# Tuning a Nanobody Interface with Thioredoxin

The starting design is a 126-residue nanobody that sits across several surface loops of its target, thioredoxin, and reaches an adjoining helix and strand. All structures and outcomes here are computed predictions, not measurements.

Target sequence: MPVIRTCRQCGRKNRVPAGRLSDTGRCGVCKSSLPPLDEPLEVDPELFTEVVQNAHVPVLVDFWAAWCGPCRMAAPEVARTAADMAGKAIVVKVDTERYPALAARFNVRGIPHFVVFHAGQPVAQQAGVVNHQQLESWLKSAGSPSAA

Starting design: EVQLVESGGGVVQPGGSLRLSCAASGFTDNSGTMYWYRQAAGIERELIASISGRGYTEYVDSVKGRFTISRDNSENTMYLQMNSLRAEDTGLYYCARKVVTLDRGLPPKVVLSKYWGQGTLVTVSS

Computed backbone of the complex, before any changes:
């Protein structure tokens, strides 16, 4: 399932495959650079599966809800993580009010709930507010498993 | 004390309809997500439909187009309209309600739990 990315140079919408969100591409119209995704992506269950299964970089998943105060405290840290890790990780958000079955699959018992995936497998998870330094540390560890 | 009481179960022929109700009482927050689960003999309970406090609904594929979940927040009641019933829909139907608790510990989070009703039996047979 493709994700729509807007070219910053010409404004044209570009269809980017879920597995290429961490790559630098080119706009199909003006050929300008289309940089890696640098912000959290809201996903439904189908796009969630495509990103997690096809990404060549670690994926951070934020399970959240709009009414959740601690989730709002975490949101700037999640956004900072997506910006800092552009090209090195993908950050997605799952609204647990819209998609409770997906949240149940990961036994989400508290929100915000974070899961880091590497090569389609969960490698870290934690409930509760964490800062971008911790989120980035998990993502960097997942991208370099042999460093241990 | 909190309660969830299901009603509306019964015996119906294939192709028939039933409407289940789930009345909630004793909850201080009427906006939590509510769920219908069903349990056939010898099988674990399965989620079949959910409705959030904001009205978002979700269904499993086996009931899509046949079942409709709804809620009345002013009466603290959820409904399941079941049409085109089949023999495989036979089972105990449970209502459940998400309850949230703010955990101000470290790290801060909202804790999610469920309260369950006792179930209402639906039998679809000729």
């Amino acid at each position: 399932m493709p994700v729509i990315r807007t070219c910053r140079q010409c404004g044209r919408k570009n269809r980017v495959p879920a597995g290429r969100l961490s790559d630098t591409g080119r706009c199909g119209v003006c050929k300008s650079s289309l940089p890696p995704l640098d912000e959290p992506l809201e996903v439904d269950p189908e796009l969630f599966t495509e990103v997690v299964q096809n990404a060549h970089v670690p994926v951070l998943v934020d399970f959240w809800a709009a009414w959740c105060g601690p989730c709002r405290m975490a949101a700037p840290e999640v956004a900072r993580t997506a910006a800092d890790m552009a090209g090195k990780a993908i950050v997605v958000k799952v609204d647990t009010e819209r998609y409770p079955a997906l949240a149940a699959r990961f036994n989400v018992r508290g929100i915000p709930h974070f899961v880091v995936f590497h090569a389609g497998q969960p490698v870290a998870q934690q409930a509760g507010v964490v800062n971008h330094q911790q989120l980035e540390s998990w993502l960097k560890s997942a991208g370099s498993p042999s460093a241990a | 004390e909190v309660q969830l009481v299901e009603s509306g179960g019964g015996v119906v022929q294939p192709g028939g309809s039933l409407r289940l109700s789930c009345a909630a009482s004793g909850f201080t927050d009427n906006s939590g997500t509510m769920y219908w689960y069903r349990q056939a003999a010898g099988i674990e309970r399965e989620l079949i439909a959910s409705i959030s406090g904001r009205g978002y609904t979700e269904y499993v594929d086996s009931v899509k187009g046949r079942f409709t979940i709804s809620r009345d927040n002013s009466e603290n009641t959820m409904y399941l309209q079941m049409n085109s019933l089949r023999a495989e829909d036979t089972g105990l139907y449970y209502c459940a309600r998400k309850v949230v608790t703010l955990d101000r510990g470290l790290p801060p989070k909202v804790v999610l739990s469920k309260y369950w009703g006792q179930g209402t039996l639906v039998t679809v047979s000729s």

Residues are numbered sequentially along each chain, without an antibody numbering scheme. Of the binder's three variable loops, CDR3 makes the broadest contact. Its Pro108, Val110 and Leu112 form backbone hydrogen bonds with target Val129, Ile111 and Arg109, while its nonpolar side chains cover target Trp67 and Pro70. CDR2 lies against target Arg98, Pro100 and Ala101, and binder Thr33 (CDR1) and Lys98 (CDR3) engage target Glu97.

Each trial makes one replacement in the template, meaning the best design so far, and is judged against it.

## 1. Ser52Tyr

Binder Ser52, in CDR2, only grazes target Glu97. The Ser52Tyr variant shows a large loss of predicted affinity. It has no reliably modelled placement on the target, perhaps because the aromatic ring needs more room than the site offers.

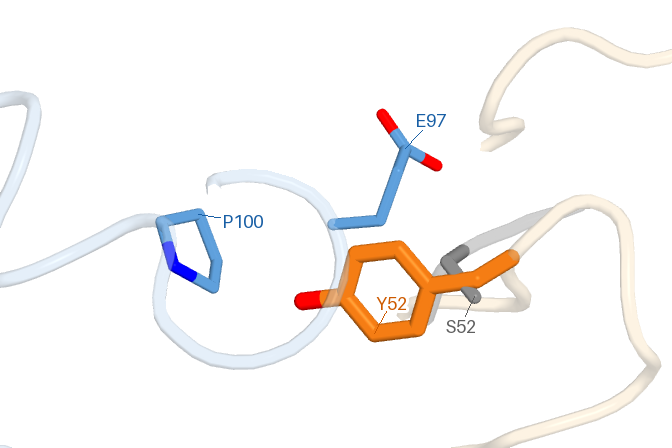
Ser52Tyr, with the old side chain in gray, the new one in orange, and target Glu97 and Pro100 in blue. Each close-up shows one of several predicted models, with close polar atoms joined by dashes; a bond that most other predictions lack is treated as absent in the text.

## 2. Glu58Arg

Binder Glu58, also in CDR2, rests against target Pro100 and Ala101 and hydrogen-bonds to the Ala101 backbone. Compared with the template, Glu58Arg is predicted to be far worse, and the complex becomes uncertain. A carboxylate can accept a hydrogen bond from a backbone amide, a role that arginine's positive side chain is unlikely to fill.

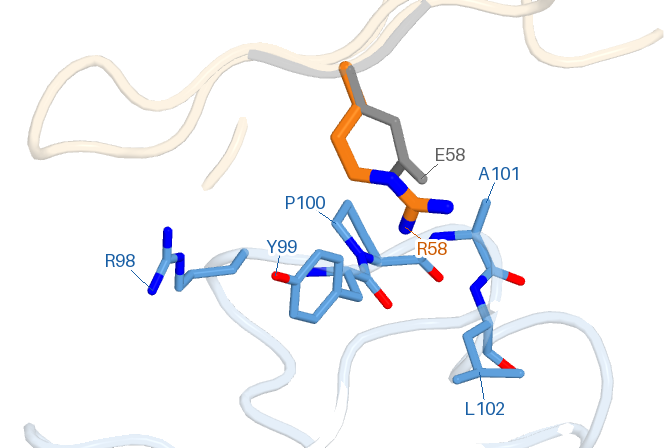
Glu58Arg laid onto the template's pose, with target Arg98 through Leu102.

## 3. Glu58Asp

Glu58Asp keeps the charge beside target Pro100 and Ala101 but shortens the side chain by a methylene group. Modelled binding comes out much stronger than for the template, and this variant becomes the new template.

Asp58 retains the hydrogen bond to the Ala101 backbone and now nestles against target Tyr99 and Pro100. Ala101 lies near the start of a helix, where exposed amides tend to welcome negative charge. The shorter side chain probably holds its carboxylate there with less loss of flexibility.

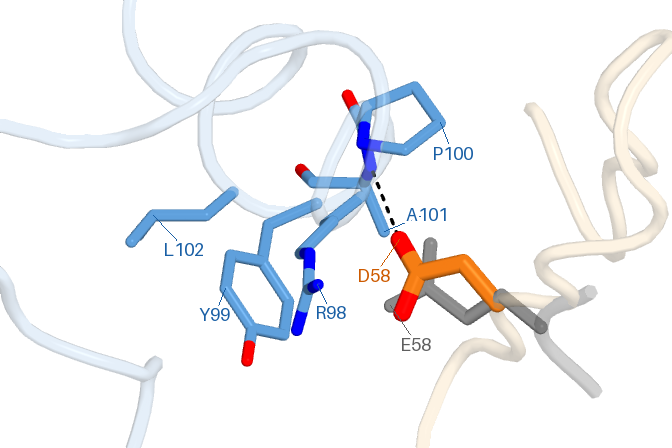
Glu58Asp beside target Tyr99, Pro100 and Ala101.

## 4. Lys109Ser

Binder Lys109, in CDR3, lies along target Ala127 and Gly128. If we introduce Lys109Ser, we see looser predicted binding. Serine makes only glancing contact with target Pro70, Ile111, Pro112 and Gly128, which suggests that lysine's long hydrocarbon stem supplies useful packing.

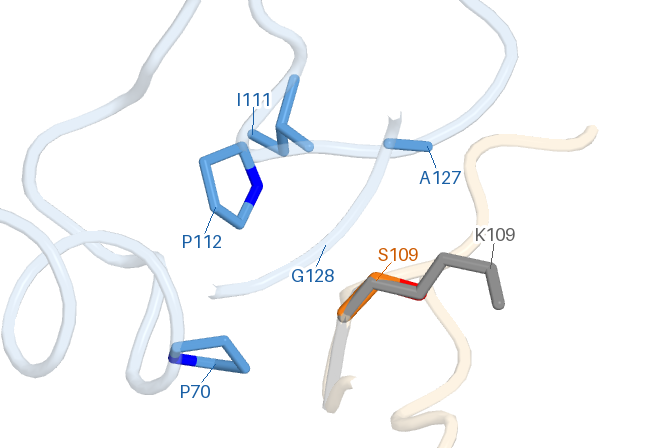
Lys109Ser with target Pro70, Ile111, Pro112, Ala127 and Gly128.

## 5. Ser52Arg

Consider Ser52Arg, which puts a positive charge where the binder's serine lightly meets target Glu97. It severely hurts predicted binding, and no dependable arrangement of the complex emerges. Since arginine and tyrosine both fare badly, bulk is the likely difficulty, even with an opposite charge nearby.

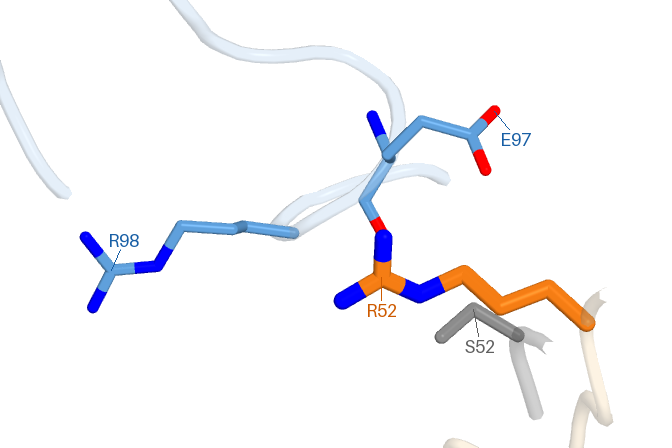
Ser52Arg near target Glu97 and Arg98.

## 6. Ser50Ala

Binder Ser50, in CDR2, just brushes target Pro100. In the Ser50Ala variant, the computed association is weaker than in the template.

Yet Ala50 sits against target Pro100 and Ala101, while binder Asp58 gains packing with Ala101 and a hydrogen bond to the target Leu102 backbone. These added contacts do not explain the loss.

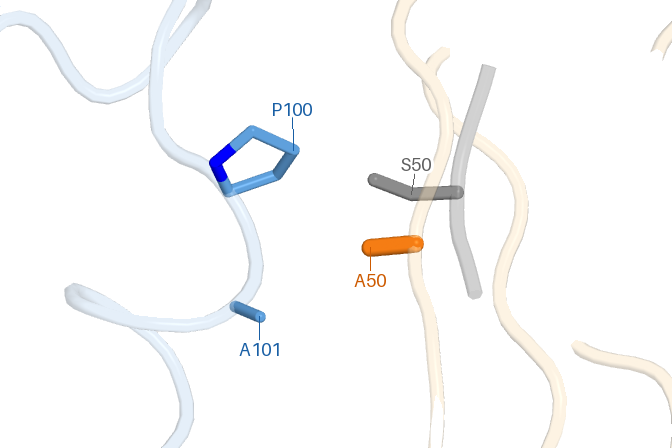
Ser50Ala beside target Pro100 and Ala101.

## 7. Asp58Ile

Binder Asp58 touches target Tyr99 and Pro100 and hydrogen-bonds to the Ala101 backbone. Asp58Ile brings a large drop in predicted affinity and leaves the binder's position unresolved. Isoleucine's side chain cannot accept the hydrogen bond, and its branching near the backbone may also fit poorly.

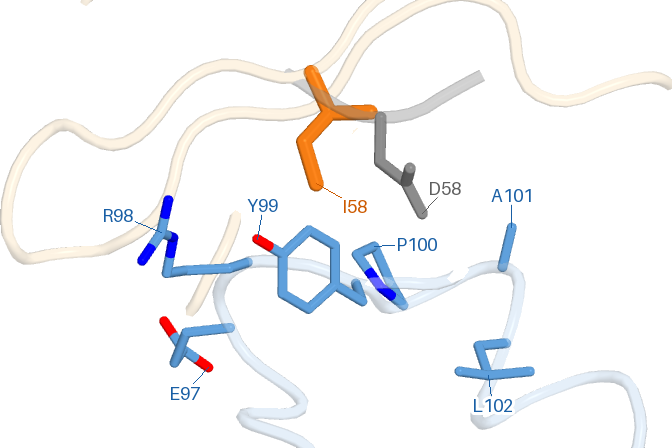
Asp58Ile with target Glu97 through Leu102.

## 8. Lys109Ala

Lys109Ala trims the binder side chain that contacts target Ala127 and Gly128 to a methyl group. Against the template, the prediction is worse. Like serine, alanine merely skims target Pro70, Ile111, Pro112 and Gly128. Small side chains lose ground whether polar or nonpolar, pointing to a need for reach, although lysine's charge may also matter.

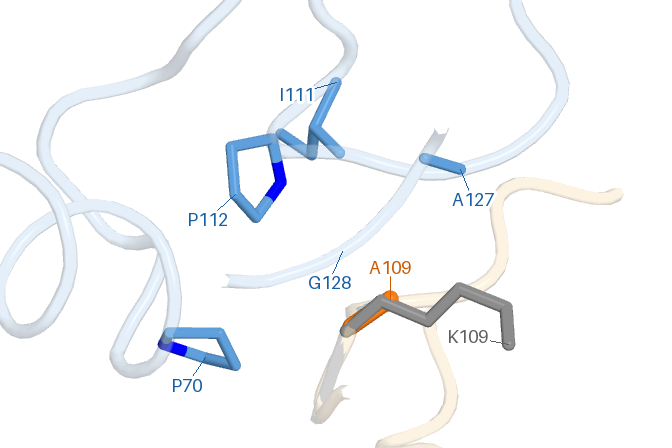
Lys109Ala with target Pro70, Ile111, Pro112, Ala127 and Gly128.

## 9. Tyr59Gln

Binder Tyr59, in CDR2, has marginal contact with target Ala101. With Tyr59Gln, predicted binding comes out weaker than for the template. Glutamine makes no persistent contact with the target. So small a contact change explains little, though the ring may help support CDR2.

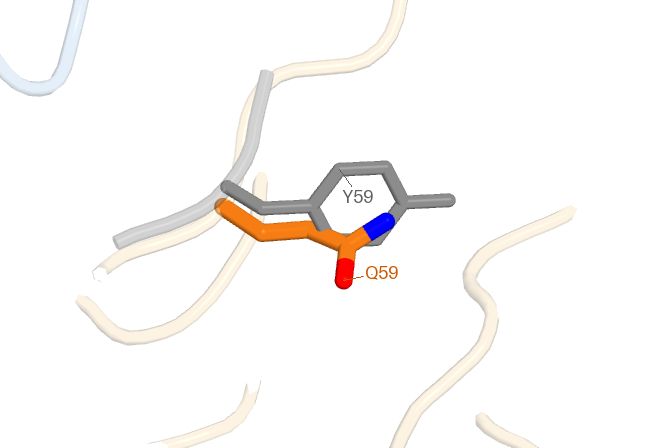
Tyr59Gln, with no target residue close enough to be drawn.

## 10. Asp58Trp

Binder Asp58 sits against target Tyr99 and Pro100, bonded to the Ala101 backbone. If we introduce Asp58Trp, modelled binding loosens.

Tryptophan covers Pro100 and Ala101 but lacks the hydrogen bond. Binder Leu47 also loses contact with target Ala101, as does binder Pro108 with target Pro70. The penalty is milder than for isoleucine, so the ring's packing may partly offset the missing bond.

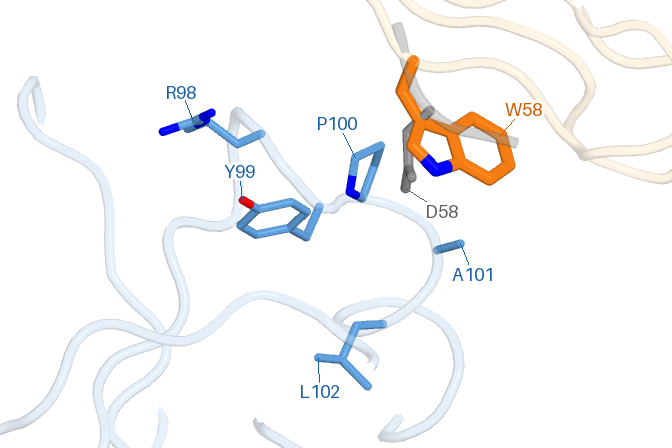
Asp58Trp with target Arg98 through Leu102.

## 11. Lys98Leu

Now take Lys98Leu, at the base of CDR3, where the binder's lysine leans on target Trp67 and forms a salt bridge with target Glu97. The replacement helps predicted binding and joins Glu58Asp in the template.

Leucine keeps the Trp67 contact, although binder Val110 loses its own. Glu97 finds new partners in CDR2: a hydrogen bond from Ser52, a salt bridge with Arg54 and packing from Tyr56. The gain plausibly comes from matching a nonpolar side chain to Trp67 while CDR2 takes over the acid.

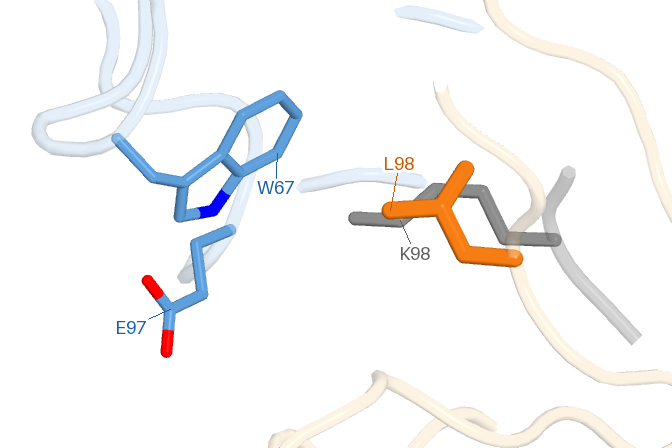
Lys98Leu with target Trp67 and Glu97.

## 12. Leu112Trp

Binder Leu112 fits against target Trp67, Arg109 and Ile111, and its backbone hydrogen-bonds to that of Arg109. The Leu112Trp variant is expected to hold the target more weakly than the template does.

Tryptophan preserves the backbone bond and additionally reaches target Thr96, Val108 and Gly110, but it leaves Trp67. Binder Val110 meanwhile trades its packing with target Ile111 for Trp67. The larger ring seems to spread the contact at the expense of fit.

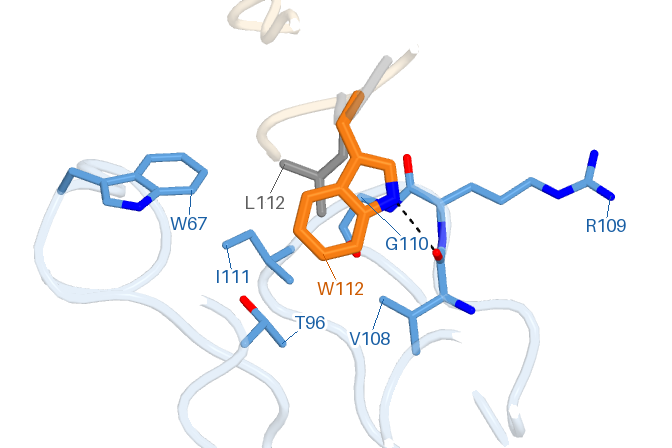
Leu112Trp with target Trp67, Thr96 and Val108 through Ile111.

## 13. Pro107Val

Binder Pro107, in CDR3, lies over target Gly128 and Val129. Pro107Val leaves predicted affinity about level, and the template keeps proline. Valine retains only the Gly128 contact, suggesting that neither the proline ring nor its contact with Val129 is essential.

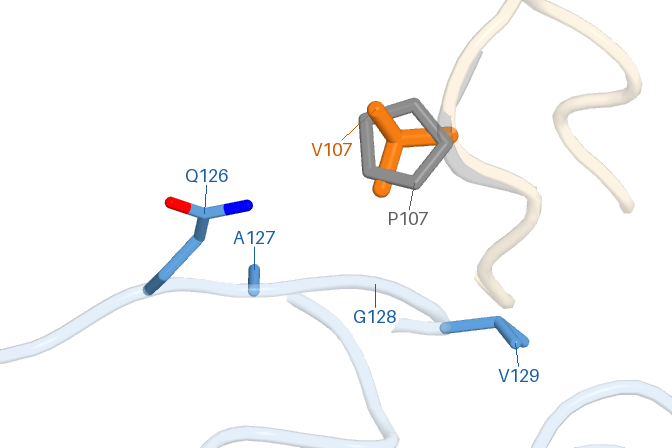
Pro107Val alongside target Gln126 through Val129.

## 14. Arg54Glu

Binder Arg54 now forms the salt bridge with target Glu97. Relative to the template, Arg54Glu is computed to bind worse.

Glu54 finds no stable target partner, and binder Ser52 and Tyr56 lose their respective hydrogen bond and packing with Glu97. Binder Thr33 regains a hydrogen bond to that acid, and binder Val110 shifts its packing from target Ile111 to Trp67. Repulsion between the carboxylates probably undoes the CDR2 arrangement.

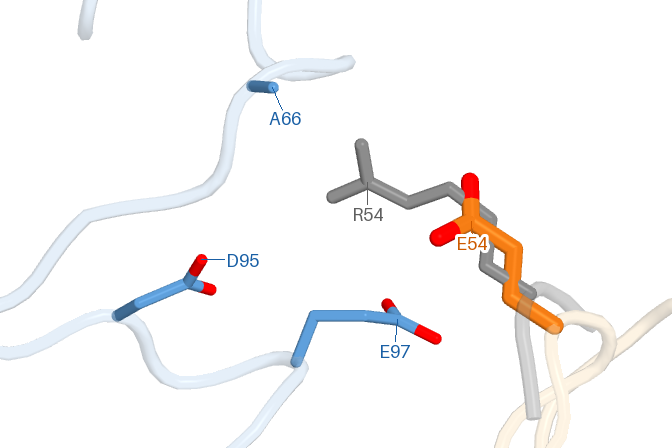
Arg54Glu with target Ala66, Asp95 and Glu97.

## 15. Leu112His

Consider Leu112His, which places a polar ring where the binder's leucine meets target Trp67, Arg109 and Ile111. It greatly harms predicted binding, and the binder can no longer be placed with confidence. Together with the tryptophan result, this suggests that the site prefers a moderately sized aliphatic side chain.

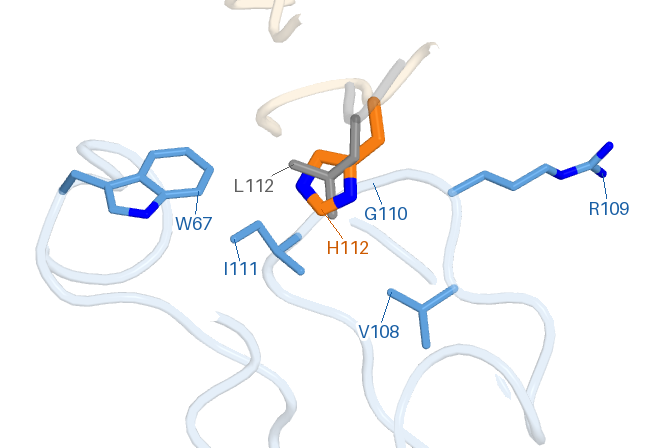
Leu112His with target Trp67 and Val108 through Ile111.

## The resulting design

The best design is Glu58Asp/Lys98Leu, which is predicted to bind far better than the starting design and has a confidently modelled interface.

Final sequence: EVQLVESGGGVVQPGGSLRLSCAASGFTDNSGTMYWYRQAAGIERELIASISGRGYTDYVDSVKGRFTISRDNSENTMYLQMNSLRAEDTGLYYCARLVVTLDRGLPPKVVLSKYWGQGTLVTVSS

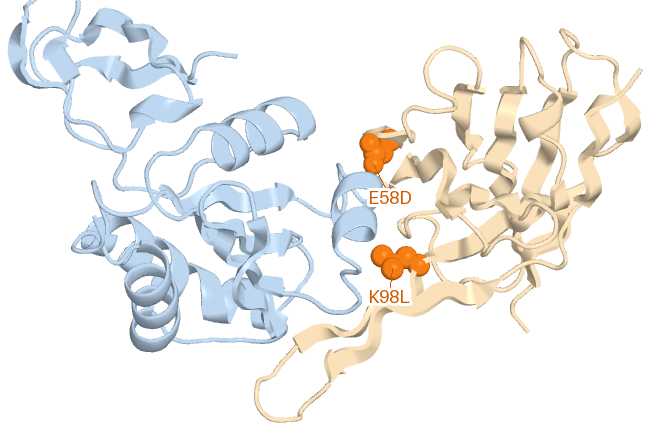
The final complex, with the target in pale blue, the binder in pale orange, and the Glu58Asp/Lys98Leu side chains as orange spheres.

## What this target wants from a binder

The predictions favor a CDR3 whose backbone at positions 108, 110 and 112 pairs with the target's backbone. Around these bonds they favor aliphatic side chains: binder Leu98, Val100 and Leu112 on target Trp67, and binder Leu102 and Val110 on target Pro70. Binder position 109 prefers the long lysine, while 107 accepts proline or valine.

In CDR2, they favor a short hydrogen-bond acceptor, Asp58, at the start of the target helix, and a small polar Ser52 and a positive Arg54 around target Glu97. Binder Ser50 and Tyr59 are worth keeping despite their slight contacts.

The predictions argue against bulk at binder position 52, negative charge at 54, positive or nonpolar side chains at 58, truncation at 109 and aromatic rings at 112. As Ser50Ala and Leu112Trp show, a longer list of contacts need not mean stronger predicted binding.